Student: The target is translation initiation factor 5A, and the binder is a small designed protein of 65 residues.
Target sequence: MTGPMPIKDLKPGSYVMVDNEPCKVLSITKSKPGKHGSAKAKVETMGLFDNKKRMIMKPASATVVVPLIEKKKAQVLSTSGDIAQLMDMEDYSTFEAKVPGEMKSSVQPGNEISYWKIGDRILLRE
Starting binder sequence: EEEEIIRNLIRALRSLSRSSSGESRYLQRWILRLLIRKMRRERRSHGGNSRVYRRVVRIVREFFQ

This is the structural model for those sequences.
């Protein structure tokens, strides 16, 4: 289940939306500037799709949006260049996805792979 | 529902016909087994005259030619 959660409850490996991009939390630093200031959270993240670092700096009591990640499986049907044809294992729908270079050996016809659906976007996983 | 799944499986078979790899042939047989399973269910419900059943039978025959 996803939705708003306090930023203080994030931990490394959590997922968070930053500027409408789903990101993975890399690190969290909490500080309290002065004795009367609210605690601050500095969250370093990495975009799941674009691999860009993004920083969140907010009060520890602030909320963030956690993405809905659907973890699914697909059969690799074929590949052409860096594009794979895949078939979802629940409803057998077919779709295309770009294959990251590091996954080229695992995304081959005959293999079953995991993927994440985040909104209408597809992220291939091992 | 059931008809949508059959349509999806037929699309997957057509996607595979563009590849001649050994893995493509294995995947074709695997998908055909799924279609045969659905065809048996369809025959029990509607008999052998169902449009869906006849379509699946035709596709299966093409892959065993």
Everything we say about structure or binding here is a model's computed opinion of the interface, not a laboratory measurement. The first mutant carries two edits: valine in place of Ser19, in the loop after helix 1, and glutamine in place of Lys38, on helix 2. How does it compare with the starting design?

Tutor: It shows a predicted gain, so both edits are carried forward and this mutant becomes the incumbent. The contacts hardly explain why. Neither residue steadily touches the target before or after the change. The one difference is elsewhere: the binder's Trp30 now also rests against the target's Gln75. Nothing separates the two edits, so neither can be credited.

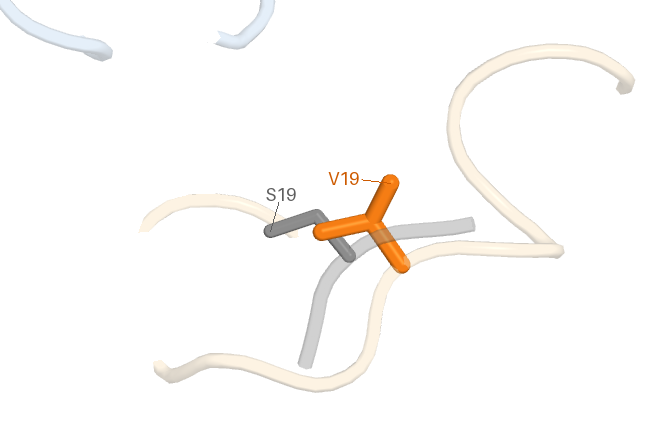
Valine (orange) in place of Ser19 (gray) on the binder, with no target residue close enough to be drawn. The close-ups each come from a single predicted structure, whose polar contacts are dashed; the text counts only contacts that most of the models share.

Student: Now leucine in place of Ala12, on helix 1. What does a larger nonpolar side chain do there?

Tutor: It brings a large predicted loss, and the incumbent stays. Ala12 is a small residue that only grazes the target's Leu77, Met87 and Thr94. With Leu12 the model no longer settles on a binding arrangement, so there are no new contacts to read. This is a single edit, so the loss belongs to it. The likely reason is size: leucine is nonpolar like alanine but bulkier, and the space beside those three residues may be too tight for it.

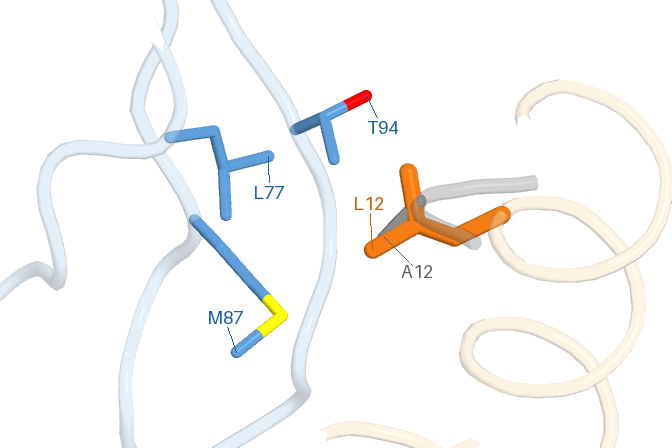
Leucine in place of Ala12, with the target's Leu77, Met87 and Thr94.

Student: Next, methionine in place of Ile5 on helix 1, together with glutamate in place of Ile31 on helix 2. Does the incumbent hold?

Tutor: It does; this mutant is predicted to bind far more weakly. In the incumbent, Ile5 lies against the target's Tyr92 and Ile31 against its Met87. After the edits the model finds no arrangement it trusts. Glu31 puts a negative charge where a nonpolar residue had met Met87, which is a plausible cause. Still, Met5 changes at the same time, so the blame can't be assigned with certainty.

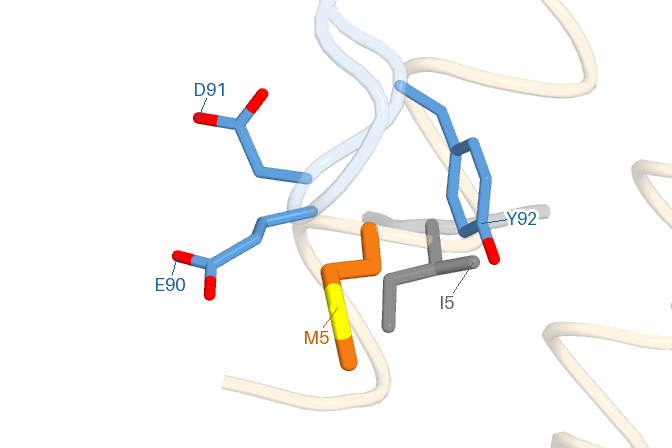
Methionine in place of Ile5, with the target's Glu90, Asp91 and Tyr92.

Student: What about arginine in place of Glu23 and tryptophan in place of Leu27, both on helix 2?

Tutor: Another large predicted loss, so neither edit is kept. Before the change, Glu23 touches the target's Pro109, while Leu27 reaches Gln75, Leu77 and Gly110. Afterwards the predicted complex is too uncertain to interpret. Tryptophan is much larger than leucine and may not fit among those residues, but Arg23 also reverses a charge, and this mutant can't tell us which edit matters more.

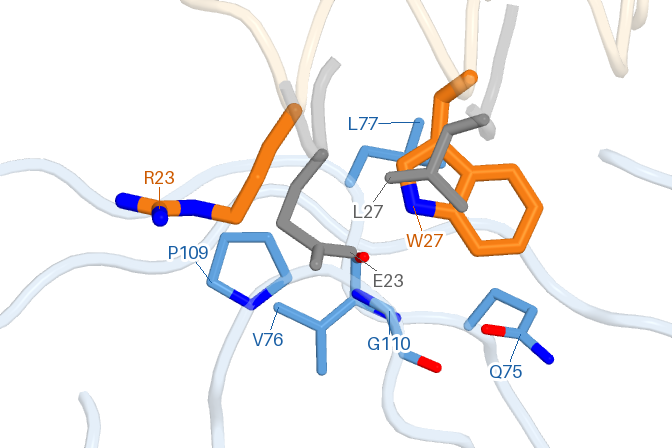
Tryptophan in place of Leu27 and arginine in place of Glu23, with the target's Gln75, Leu77, Pro109 and Gly110.

Student: Back to position 5, this time alone: lysine in place of Ile5. A charged residue replaces a nonpolar one. What happens?

Tutor: A predicted gain, and Lys5 joins the incumbent. Ile5 touches only the target's Tyr92; Lys5 keeps that contact and adds Asp91. Lysine is positive and aspartate negative, so attraction between them probably helps. The surroundings shift too: Leu9 now meets Met87 and Gln38 meets Tyr92, while Ile31 loses its contact with Met87.

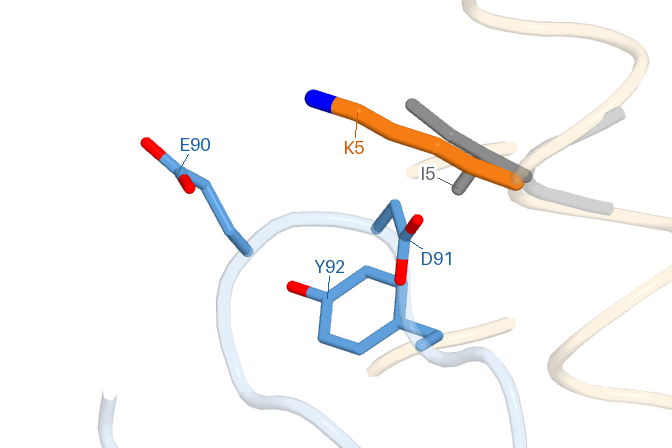
Lysine in place of Ile5, with the target's Glu90, Asp91 and Tyr92.

Student: Now two serines on the incumbent: one in place of Asn8 on helix 1, the other in place of Leu27 on helix 2.

Tutor: This mutant is predicted to bind more weakly, and the incumbent stands. Asn8 had a side-chain hydrogen bond to the backbone of the target's Asp91 and also touched Tyr92 and Ser93; Ser8 keeps only Tyr92. Leu27 had covered Gln75, Leu77, Pro109 and Gly110. Ser27 hydrogen-bonds to the backbone of Leu77 but touches nothing else. Lys5 also loses Asp91. New contacts from Tyr26, Trp30 and Ile31 don't appear to make up for this. Serine is smaller than either residue it replaces, which fits the lost contacts, though the two edits can't be weighed separately.

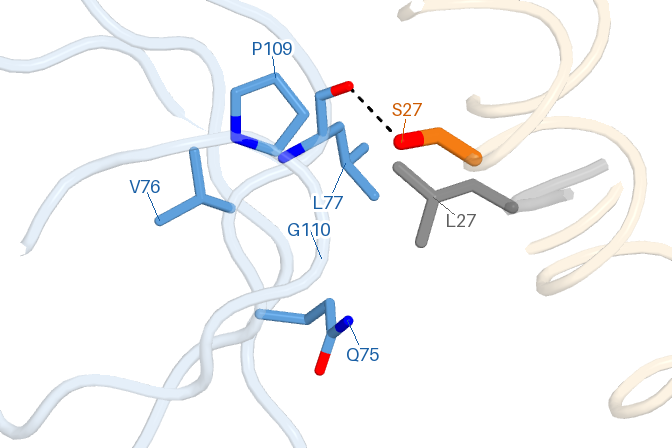
Serine in place of Leu27, with the target's Gln75, Leu77, Pro109 and Gly110.

Student: Glycine in place of Glu42, further along helix 2. Does removing that charge matter?

Tutor: The prediction is essentially unchanged, so the edit isn't adopted. Residue 42 has no steady contact with the target as glutamate or as glycine, which fits the flat result.

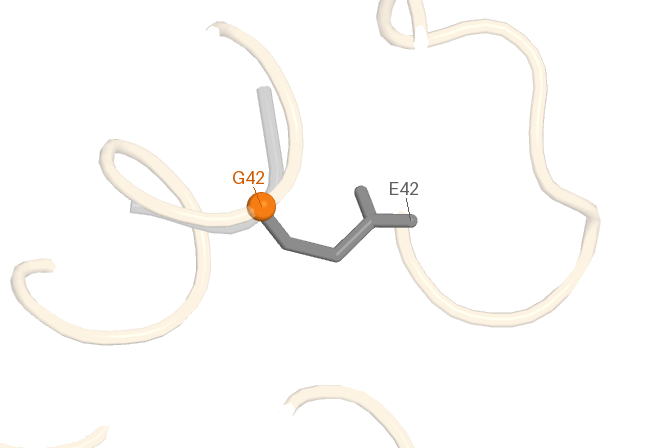
Glycine in place of Glu42, with no target residue close enough to be drawn.

Student: Then glutamate in place of Lys5 and asparagine in place of Glu23. One reverses a charge and the other removes one.

Tutor: A predicted loss, and the incumbent keeps both of its residues. What stands out is how little the contacts change. Glu5 still touches the target's Asp91 and Tyr92, as Lys5 did. Asn23 still touches Pro109 and even gains a side-chain hydrogen bond to its backbone. A likely reason is charge: Glu5 sets one negative group beside another at Asp91. The change at position 23 may contribute as well.

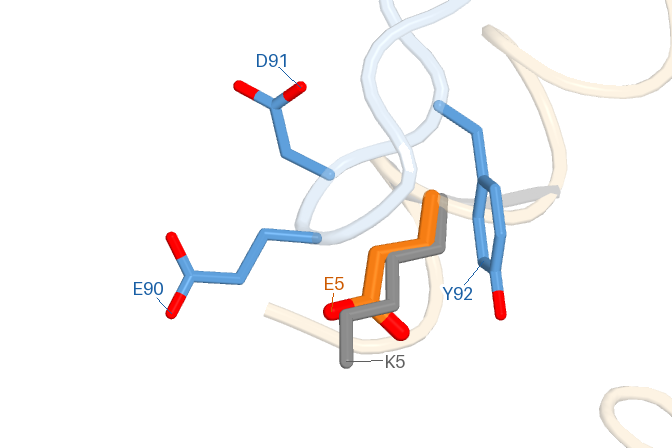
Glutamate in place of Lys5, with the target's Glu90, Asp91 and Tyr92.

Student: Alanine in place of Ser24, on helix 2, as a single edit?

Tutor: No real change is predicted, and the incumbent remains as it was. Neither Ser24 nor Ala24 makes steady contact with the target, so losing a small polar group here has no visible effect on the interface.

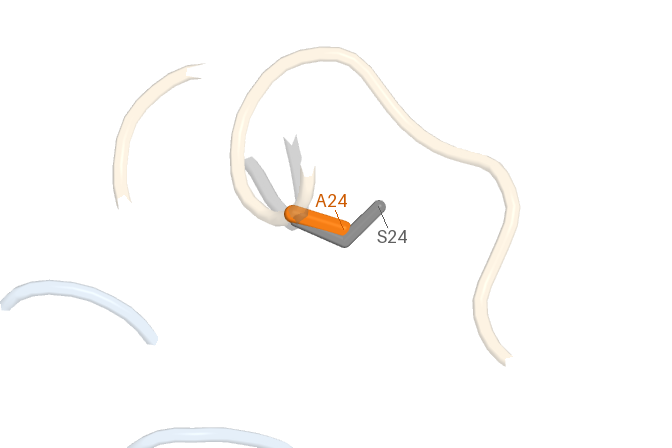
Alanine in place of Ser24, with no target residue close enough to be drawn.

Student: Position 27 again, now with tyrosine in place of Leu27, alongside histidine in place of Lys5.

Tutor: The predicted loss is large, and neither edit is kept. His5 still touches the target's Asp91 and Tyr92. Tyr27 holds on to Pro109 and Gly110 and gains a side-chain hydrogen bond to the backbone of Gly110, but it gives up Gln75 and Leu77. Tyrosine is bulkier and more polar than leucine, so it may suit the nonpolar Leu77 less well. His5 may also matter, since histidine is less reliably positive than lysine.

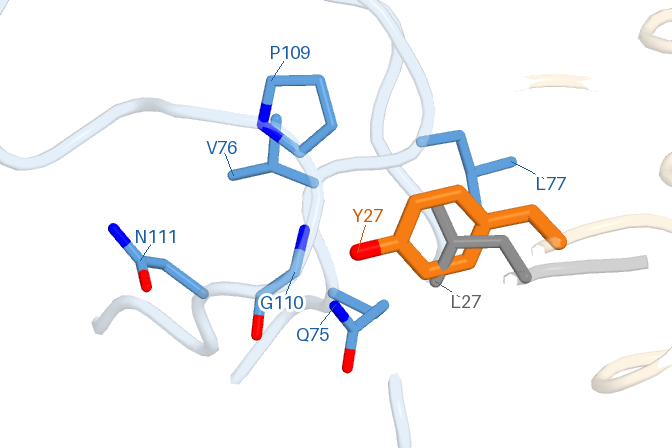
Tyrosine in place of Leu27, with the target's Gln75, Leu77, Pro109 and Gly110.

Student: Two phenylalanines next: one in place of Ser15 on helix 1, one in place of Trp30 on helix 2. So one site grows and the other shrinks.

Tutor: Together they give a predicted gain, and both enter the incumbent. Ser15 merely brushes the target's Gln85, whereas Phe15 reaches Leu77, Ser78 and Gln85. Phe30 keeps Trp30's contacts with Gln75 and Met89 but drops Met87, which Ile31 now picks up. The larger nonpolar surface at position 15 is a reasonable explanation, but the edits were never tested apart.

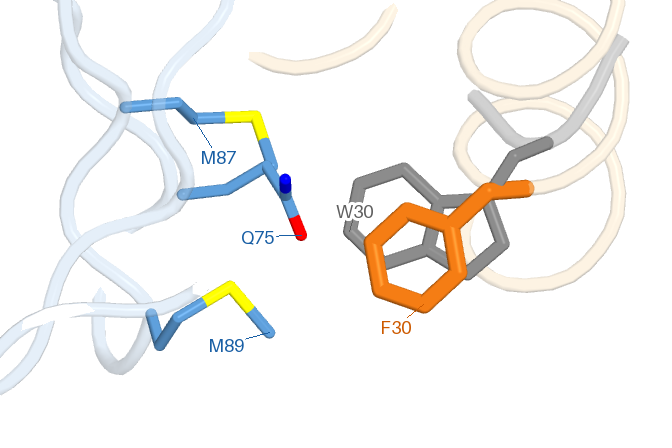
Phenylalanine in place of Trp30, with the target's Gln75, Met87 and Met89.

Student: Valine in place of Met39, on helix 2, and isoleucine in place of Gly48, in the loop after it?

Tutor: The mutant is predicted to bind about as well as the incumbent, which therefore stays. Neither position steadily touches the target before or after, so the contacts offer no reason to expect a shift.

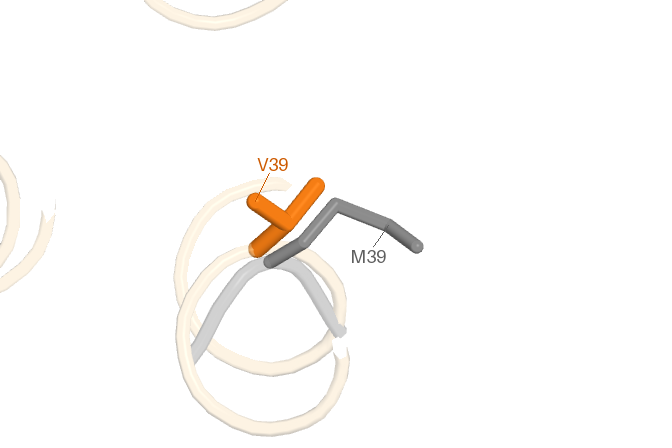
Valine in place of Met39, with no target residue close enough to be drawn.

Student: What if valine takes the place of Ile31 and lysine the place of Arg43, both on helix 2?

Tutor: Predicted binding barely moves, and the edits are left out. Val31 keeps the contact with the target's Met87 that Ile31 makes. Valine is slightly smaller but equally nonpolar, which probably explains the tolerance. Position 43 has no steady target contact with either residue, and both carry a positive charge.

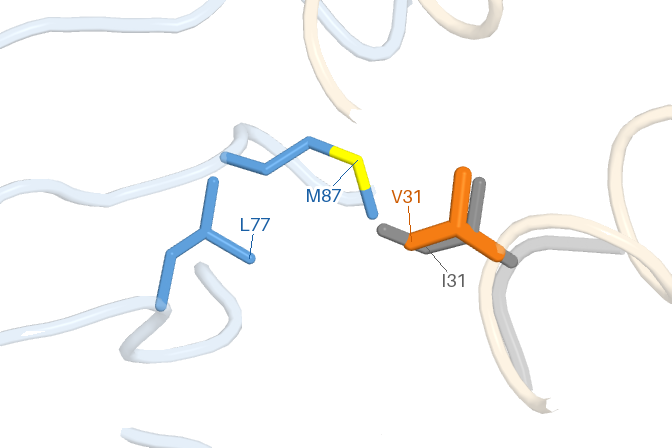
Valine in place of Ile31, with the target's Leu77 and Met87.

Student: Tyrosine in place of Leu9 on helix 1, with proline in place of Leu34 on helix 2?

Tutor: A large predicted loss; the incumbent is untouched. Leu9 touches the target's Met87 and Tyr92, and Leu34 touches Tyr92. With both replaced, the model can't place the binder with any confidence. Proline tends to disrupt a helix, so Pro34 is a natural suspect, but Tyr9 is also larger and more polar than leucine, and the mutant doesn't separate them.

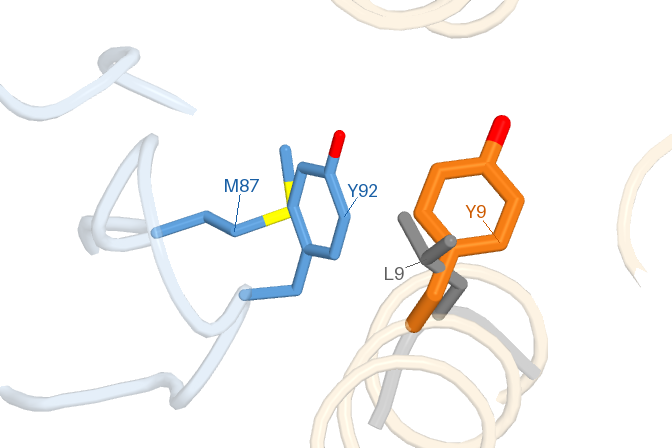
Tyrosine in place of Leu9, with the target's Met87 and Tyr92.

Student: Position 34 again, with isoleucine in place of Leu34, plus valine in place of Ile31.

Tutor: This one comes out level with the incumbent, so nothing is carried forward. Ile34 still meets the target's Tyr92, and Val31 still meets Met87. Leu9 loses its contact with Met87, without a clear predicted cost. Both edits swap one nonpolar side chain for another of similar size, which probably explains why they are tolerated.

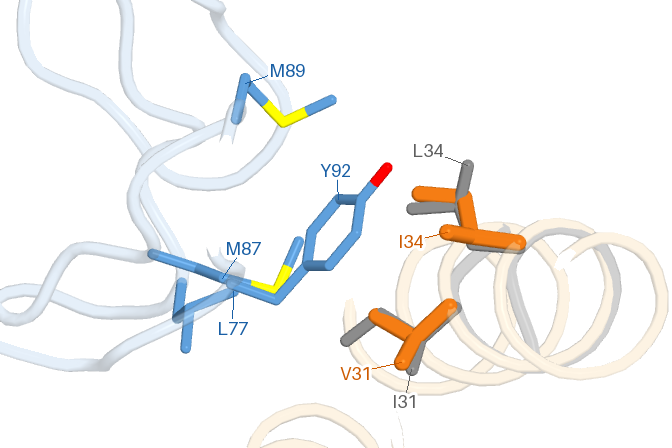
Isoleucine in place of Leu34 and valine in place of Ile31, with the target's Leu77, Met87, Met89 and Tyr92.

Student: Now three edits: alanine in place of Ser24 on helix 2, and, on helix 3, leucine in place of Val52 and arginine in place of Tyr53.

Tutor: A predicted gain, and all three edits join the incumbent. The contacts don't explain it. None of these positions steadily touches the target before or after, and the only interface change is a loss, as Gln38 no longer meets Tyr92. Ala24 alone made no real difference earlier, so the gain may come from the helix 3 edits or from the combination.

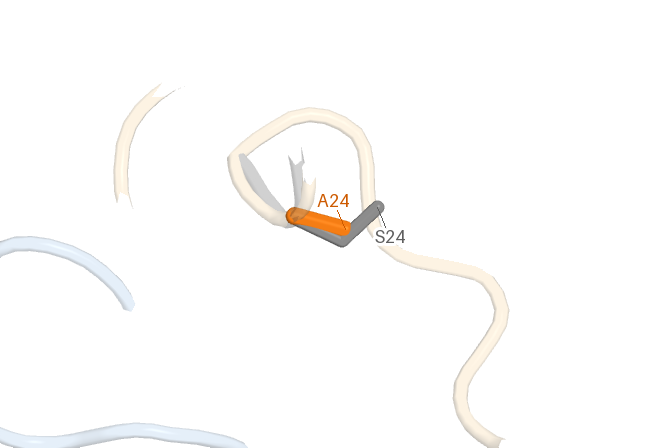
Alanine in place of Ser24, with no target residue close enough to be drawn.

Student: Tyrosine in place of Glu23 and leucine in place of Phe30, both on helix 2?

Tutor: There is no meaningful predicted difference, and the incumbent stays. Tyr23 keeps Glu23's contact with the target's Pro109 and adds Gly110. Leu30 keeps Gln75 but loses Met89, and Leu27 lets go of Gly110. These small gains and losses may simply offset each other.

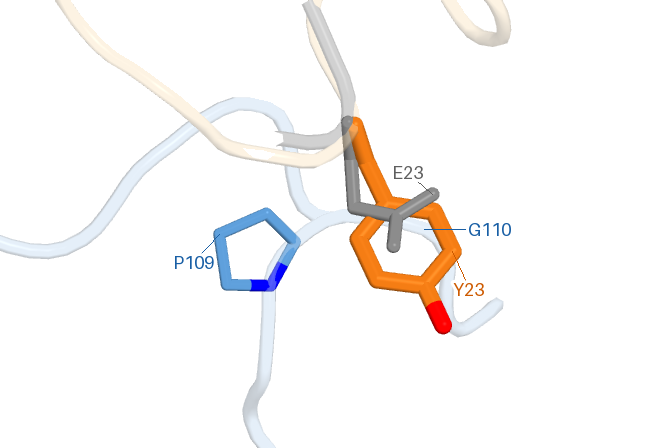
Tyrosine in place of Glu23, with the target's Pro109 and Gly110.

Student: And proline in place of Ser21, in the loop before helix 2, with lysine in place of Leu27?

Tutor: The mutant is predicted to bind far more weakly, so both edits are dropped. Leu27's contacts with the target's Gln75, Leu77, Pro109 and Gly110 all vanish, and Lys27 makes no steady ones. Ser21's light touch on Pro109 disappears, as does Glu23's contact there; a new one between Ala12 and Met87 doesn't compensate. A positive charge is a poor match for the nonpolar Leu77, a likely factor, though Pro21 may add to the harm.

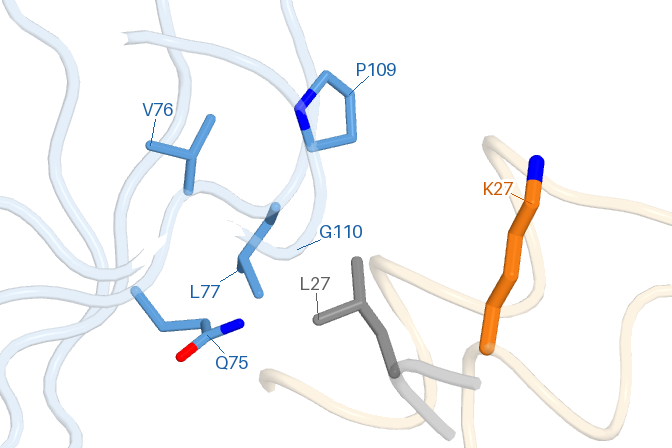
Lysine in place of Leu27, with the target's Gln75, Leu77, Pro109 and Gly110.

Student: Which design is best overall, then?

Tutor: The incumbent made with Ala24, Leu52 and Arg53, which also carries Lys5, Phe15, Val19, Phe30 and Gln38. It is predicted to bind far more tightly than the starting design, and the model is confident of its interface.
Best binder sequence: EEEEKIRNLIRALRFLSRVSSGEARYLQRFILRLLIRQMRRERRSHGGNSRLRRRVVRIVREFFQ

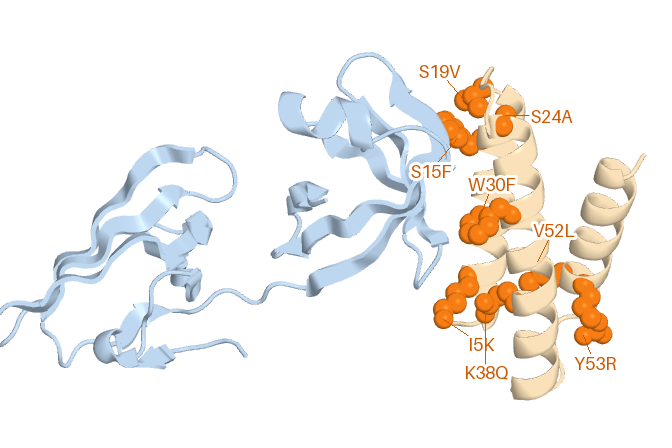
The whole complex, target in pale blue and binder in pale orange, with the side chains that differ from the start as orange spheres.

Student: So what does this target want from a binder?

Tutor: The predictions favor a mostly nonpolar face on helices 1 and 2, with well-placed polar or charged residues at its edge. Leu27 looks central, spanning the target's Gln75, Leu77, Pro109 and Gly110. Tryptophan, serine, tyrosine and lysine there all appear in mutants that lose, though always beside a second edit. Near Met87 and Tyr92, nonpolar side chains are the safer choice: leucine at 9, isoleucine or valine at 31, leucine or isoleucine at 34. Glutamate at 31 and proline at 34 are best avoided, though each was tried only with a partner. Position 12 should stay small, since leucine alone is costly there.

At position 5, beside Asp91, lysine is favored over isoleucine, and glutamate looks unwise. Asn8 is worth keeping for its hydrogen bond to Asp91's backbone, although its replacement was never tested alone. Phenylalanine at 15 gives broad contact with Leu77, Ser78 and Gln85, and is favored in combination with phenylalanine at 30, where leucine also seems tolerable. Position 23, next to Pro109, is less clear: glutamate serves, and tyrosine appears acceptable.

Away from the interface, most edits change little. Those at 19 and 38, and the set at 24, 52 and 53, come with predicted gains that the contacts don't explain, so they are better treated as observations than as rules.